User: The target is a bacterial VRR-NUC domain-containing protein: MPKKKKPLIPLLPEVMDFRLANDERLEKKIQSDIMKYLKSVPYSSFAKIAQGPWSKDGVSDIVGCFYGRSVVMEVKRKTTEPTALQATYLNDNVKARGFSAVVRSVPDAKEVIRRIWFQIRNEI

The starting design is a 67-residue minibinder: DQAELKARLKSILARAKALLEKSGGSDPKIRIYYDQVKFYLRYVEEGNPVTQEEVDSFEAQIKKLEQ

Backbone model:
């Protein structure tokens, strides 16, 4: 049974939301490959959040930092969207001046890193 | 034209490497810049596009670093 505490919440415009590739694999496989890619990103530290009851409270699947900036990524399949709790978490991180994204493939995660790095290029 | 943008990134990367070597590898701004251009070149080599705005920005920055 799905657990929703609130109606769906729209993502703020600052939340990156990509569908750059058609990855039809299971979400767990997509997440694993995204983590493999993120481990190759210099100046970064990312962790996969342990799956369990805590994932129901909206905490993103992947959290970390890139050059001192908070970066959180919600992993979804092509046809799915963040739940209301997940969207709230992503939005709150942006409001706190972090970077938030919804990613559905490794190309999506690469685009997130590219956009962040270009955006912060003059601050580092 | 992505082929032209890729060629410009290769040239910029070589220039950044030369600057890094002149600094003895210790200038953190040059190192971070070098790593960023290297990331972008790899991104393009994997078949992904970059914009002219991005490459123009890298060109402007390397010119400043070379001053």
């Amino acid at each position: 049974m799905p657990k929703k505490k609130k109606p769906l919440i729209p993502l703020l415009p600052e939340v990156m939301d990509f569908r750059l590739a058609n990855d039809e694999r299971l979400e767990k496989k997509i997440q694993s490959d995204i983590m493999k890619y993120l481990k190759s990103v210099p100046y970064s530290s990312f962790a996969k959040i342990a799956q369990g009851p805590w994932s129901k409270d909206g905490v993103s699947d992947i959290v970390g930092c890139f050059y001192g900036r908070s970066v959180v990524m919600e992993v979804k399949r092509k046809t799915t969207e963040p739940t209301a709790l997940q969207a709230t978490y992503l939005n709150d991180n942006v409001k706190a001046r972090g970077f938030s994204a919804v990613v559905r493939s490794v190309p999506d995660a690469k685009e997130v890193i590219r956009r962040i790095w270009f955006q912060i290029r003059n601050e580092i | 034209d992505q082929a032209e943008l890729k060629a410009r990134l290769k040239s910029i990367l070589a220039r950044a490497k030369a600057l890094l070597e002149k600094s003895g590898g210790s200038d953190p701004k040059i190192r971070i810049y070098y790593d960023q251009v290297k990331f972008y070149l790899r991104y393009v080599e994997e078949g992904n596009p970059v914009t002219q705005e991005e490459v123009d920005s890298f060109e402007a920055q390397i010119k400043k670093l070379e001053q």

Where do they meet?

Model: The binder's second and third helices lie against a helical stretch of the target running from K110 to R121, and against a neighboring patch that includes target Y37, Y43 and Y67. All structures and outcomes here are computed, by comparing predicted interfaces, and none is measured. Each step mutates the working design, the best binder so far, and is judged against it.

User: The first step combines K29S, Y40S and E53F. Binder Y40 rests on target R114 and hydrogen-bonds to its backbone, E53 grazes target F118, and K29 has no lasting contact. What happens?

Model: The variant is expected to be a weaker binder, and it cannot be placed reliably on the target. Losing the ring against R114 may be responsible, but the mutations are not tested separately.

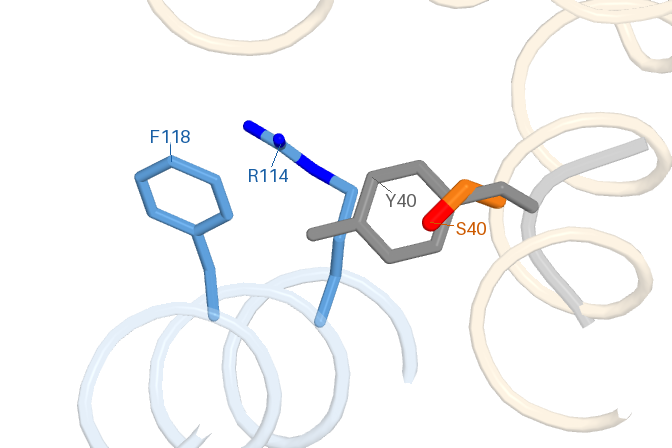
Y40S beside target R114 and F118, with the old side chain gray, the new one orange and target residues blue. Here and below, any dashes link polar atoms that lie close in one sampled model; a bond that most other predictions lack is treated as absent in the text.

User: What about F39W with P49K? F39 sits against target Y37, I113 and R114, while P49 only brushes R114.

Model: A much weaker binder is expected, with no trustworthy pose. Tryptophan may be too bulky for the space F39 fills, though P49K could contribute.

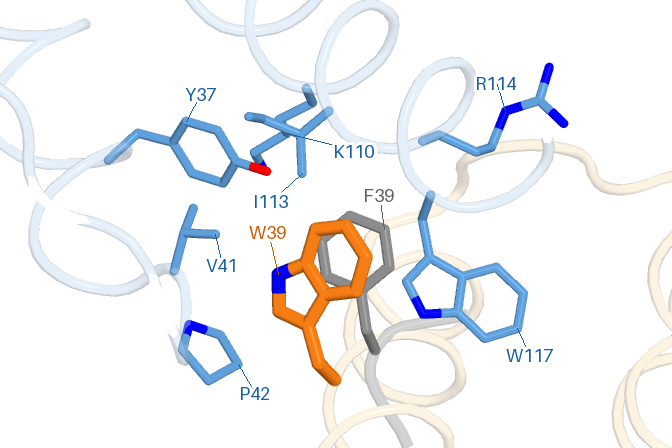
F39W among target Y37, V41, P42, K110, I113, R114 and W117.

User: And E54N alone? E54 forms a salt bridge with target R114 and leans on target F118.

Model: This is expected to be a far weaker binder, and its placement becomes uncertain. Asparagine is neutral, so the likely cause is the lost charge pairing with R114.

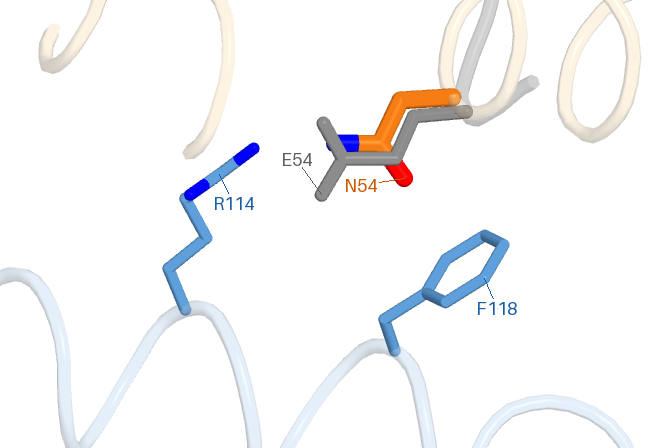
E54N, laid onto the earlier design's pose, near target R114 and F118.

User: I32V trims a side chain that touches target Y43 and Y67. How does it fare?

Model: It is expected to be a stronger binder, and it becomes the working design. V32 keeps both tyrosines and also meets target I124. The smaller branched side chain may seat more comfortably against the rings.

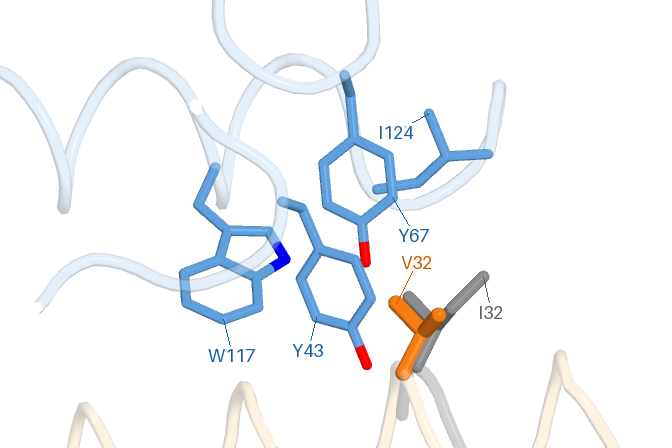
I32V with target Y43, Y67, W117 and I124.

User: Next come S26K, Q36F and P49K. Q36 lies against target W117, P49 skims target R114, and S26 has no regular partner.

Model: Together they give what is expected to be a stronger binder, and all three are carried forward. F36 nestles among target P42, Y43, F66, Y67, W117 and I124, while K26 stays clear of the target and K49 only skims R114. The binder shifts, moving its F39 toward target V41 and P42 and away from R114 and W117. Filling a hydrophobic hollow with a phenyl ring is the likeliest explanation, although Q36F is not isolated.

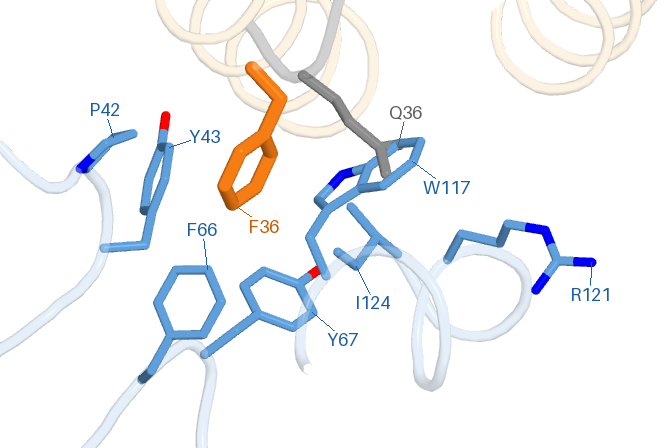
Q36F among target P42, Y43, F66, Y67, W117, R121 and I124.

User: What of Y40F with E54D? Y40 now touches target R114 and W117, and E54 still has its bridge to R114 and its contact with F118.

Model: The expectation is a stronger binder, so both join the working design. F40 keeps the same partners without the hydroxyl. D54 retains the salt bridge and lies against R114 and W117 in place of F118. The shorter acid may allow a closer fit while preserving the charge, but either mutation could account for the gain.

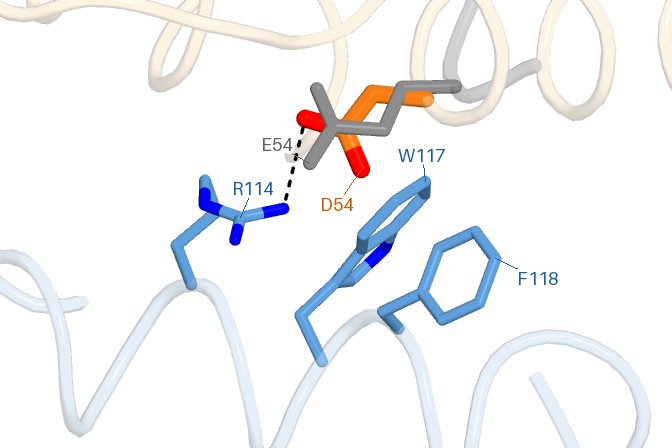
E54D next to target R114, W117 and F118.

User: Now L20V, Y43Q and K64R. The binder's Y43 lies along target K110 and R114, and the other two make no consistent contact.

Model: That combination is expected to be a much weaker binder. Q43 hydrogen-bonds to K110 but leaves R114, R64 grazes target R121 and N122, and V20 remains out of contact. Binder F36 also loses target P42, Y43 and I124. A hydrogen bond may be a poor trade for a ring spanning two long basic side chains, though the other mutations may share the blame.

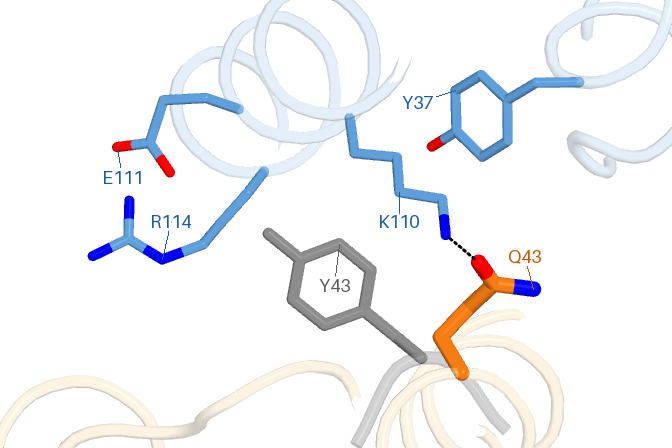
Binder Y43Q with target Y37, K110, E111 and R114.

User: How about Q2R? Q2 is in the first helix, with no stable hold on the target.

Model: A far weaker binder is expected. R2 does not engage the target either, yet binder F40 and D54 lose target W117 as other contacts rearrange. The contacts do not explain how this mutation acts.

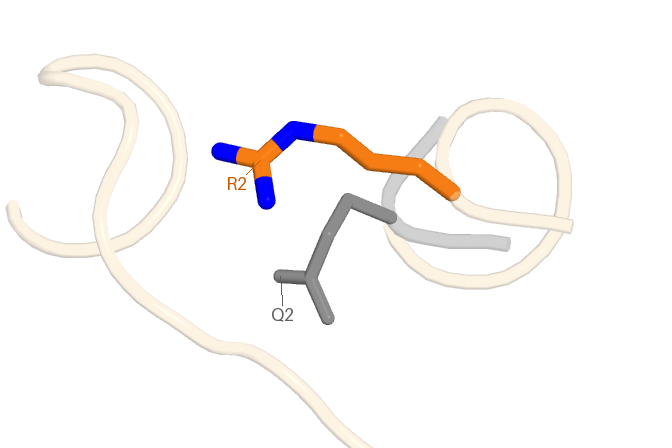
Q2R, with no target residue close enough to be drawn.

User: N48S changes a loop residue that rests against target K110. What follows?

Model: On its own, it makes for what is expected to be a much weaker binder. S48 loses K110, and binder D54 and F39 lose target W117 and I113, respectively. Serine may be too short to support this edge of the interface, or it may alter the loop's shape.

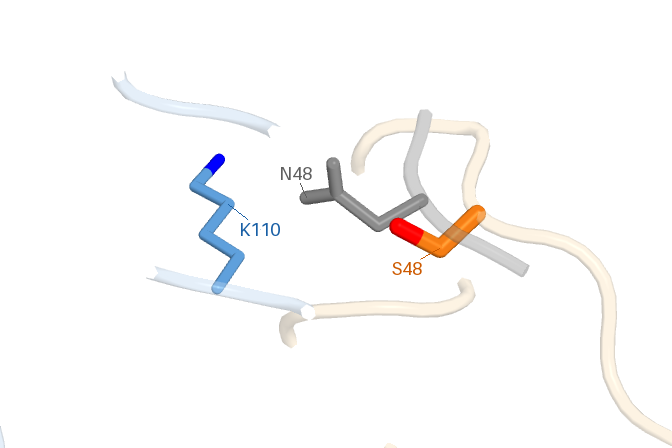
N48S beside target K110.

User: What if V32I restores isoleucine where valine touches target Y43 and Y67?

Model: The result is expected to be a far weaker binder. I32 touches both tyrosines and target I124, so reaching I124 is unlikely to explain valine's earlier advantage. Binder Y43 loses target R114, and D54 loses target W117, suggesting that the extra bulk nudges the binder out of position.

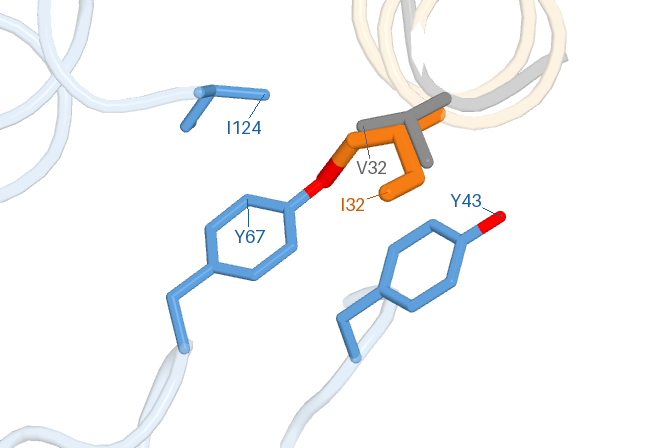
V32I against target Y43, Y67 and I124.

User: And P28R with S57A? P28 has no settled contact, and S57 hydrogen-bonds to target R121.

Model: Predicted binding is about unchanged, and the working design stays as it is. R28 finds no partner, and A57 lightly touches target W117, F118 and R121. The serine's hydrogen bond seems dispensable, at least in this pairing.

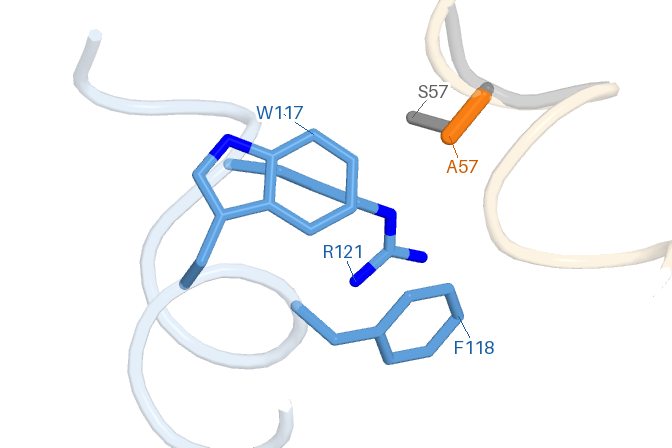
S57A near target W117, F118 and R121.

User: Consider F39R, D54F and F58I. F39 contacts target Y37, V41, P42 and I113. D54 bridges to target R114, and both it and F58 touch target W117.

Model: This variant is expected to be a much weaker binder, with no dependable position on the target. It puts a charge into a hydrophobic patch, removes the salt bridge and takes a ring away from W117. Any of these could be enough.

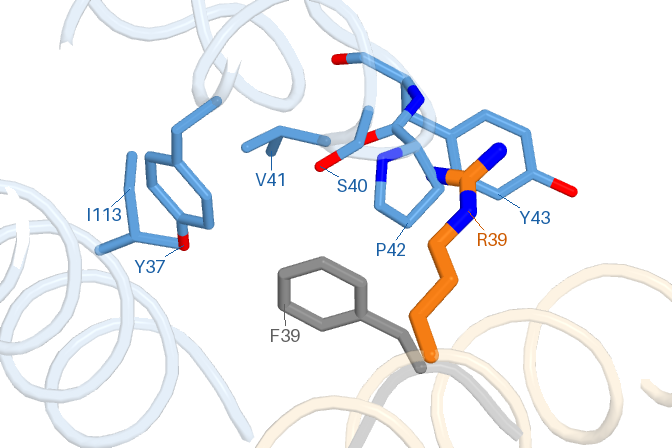
F39R, laid onto the earlier design's pose, with target Y37, S40, V41, P42, Y43 and I113.

User: What does N48S do alongside I62V? N48 touches target K110, while I62 is off the interface.

Model: Here too the expectation is a far weaker binder. S48 only grazes K110, V62 stays away from the target, and binder D54 again loses target W117. Since N48S does similar harm alone, it is probably the main cause.

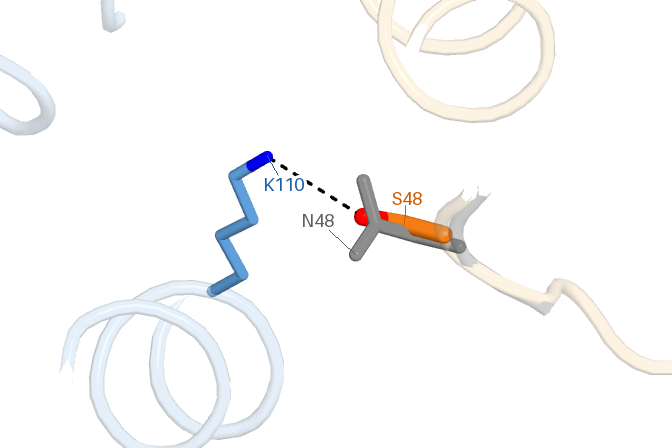
N48S and target K110.

User: How do D35N and T51N fare? D35 lies against target Y43 and hydrogen-bonds to it, and T51 just reaches target R114.

Model: They are expected to yield a much weaker binder, whose pose is unresolved. Asparagine may accept the tyrosine's hydrogen bond less well than aspartate, or T51N may disturb the loop leading into the third helix.

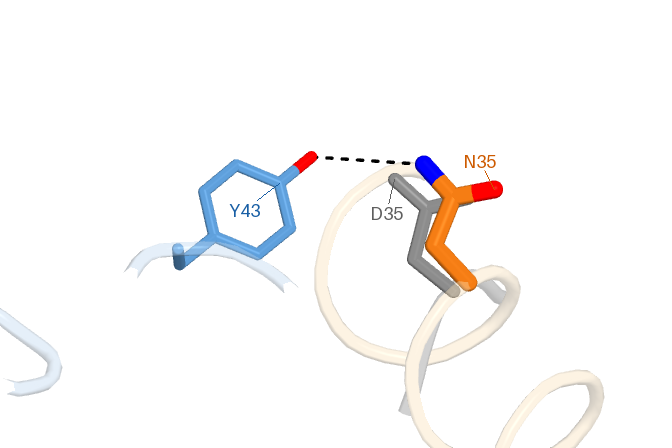
D35N beside target Y43.

User: Take F40L, N48E and S57E. F40 touches target R114 and W117, N48 touches target K110, and S57 hydrogen-bonds to target R121.

Model: A far weaker binder is expected, even though E48 forms a salt bridge with K110 and E57 forms one with R121. L40 falls out of contact, and binder F36 loses target P42, Y43 and I124. Exposed salt bridges often add little because water competes for the charges, and here they may fail to offset the lost aromatic packing.

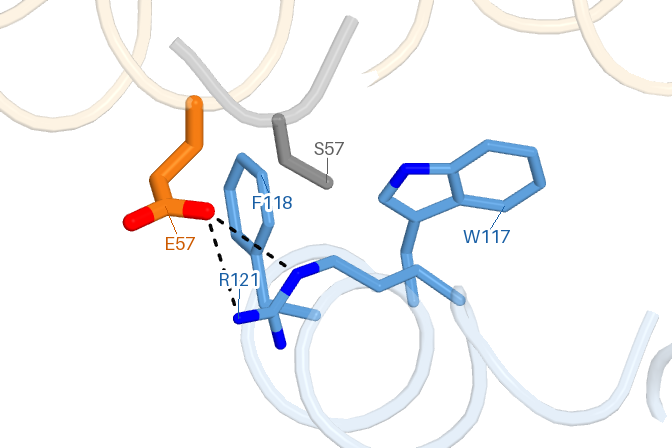
S57E with target W117, F118 and R121.

User: And V32A, E46Y and T51D? V32 contacts target Y43 and Y67, E46 forms a salt bridge with target K110, and T51 brushes target R114.

Model: The variant is expected to be a much weaker binder, and no convincing pose emerges. Alanine may be too small to cover the tyrosines, and Y46 cannot make the salt bridge, but neither effect can be separated from that of T51D.

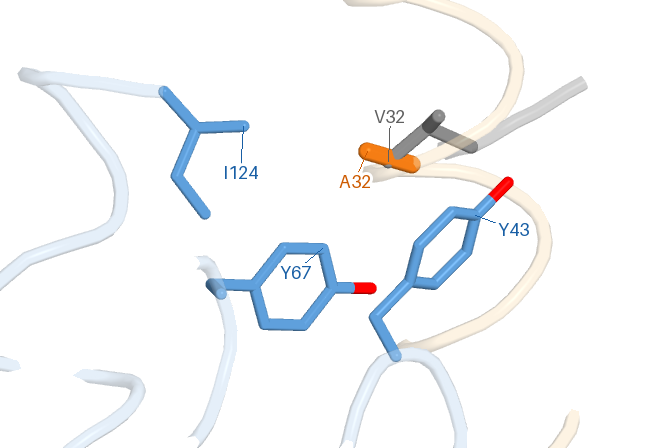
V32A near target Y43, Y67 and I124.

User: Which design comes out best overall?

Model: The one carrying S26K, I32V, Q36F, Y40F, P49K and E54D. It is expected to be a far stronger binder than the start, and its interface is predicted with confidence.

Its sequence is: DQAELKARLKSILARAKALLEKSGGKDPKIRVYYDFVKFFLRYVEEGNKVTQEDVDSFEAQIKKLEQ

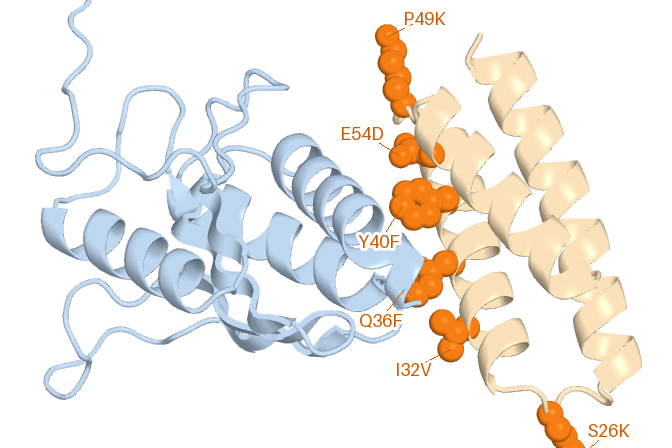
The whole final complex, with the target pale blue, the binder pale orange and the side chains that differ from the start as orange spheres.

User: So what does this target want from a binder?

Model: The predictions favor an aromatic face on the second helix. Binder F36 fills the hollow around target P42, Y43, F66, W117 and I124, and F39 covers target Y37, V41, P42 and I113. Binder F40 and Y43 lie along target R114, with F40 joining F58 against target W117.

Around that core, they favor acids facing the target's basic residues, with binder D54 at R114 and E46 at K110, plus binder D35 hydrogen-bonding to target Y43. The clearest evidence comes from single mutations, which support valine over isoleucine at binder position 32, a negative charge at 54 and asparagine over serine at 48. Position 57 appears to tolerate alanine.

The predictions argue against neutralizing the acids, putting bulk or charge at 39, or trading interface rings for smaller side chains and peripheral salt bridges, though most of that evidence comes from combined mutations. As Q2R shows, even a position away from the target cannot be assumed free to change.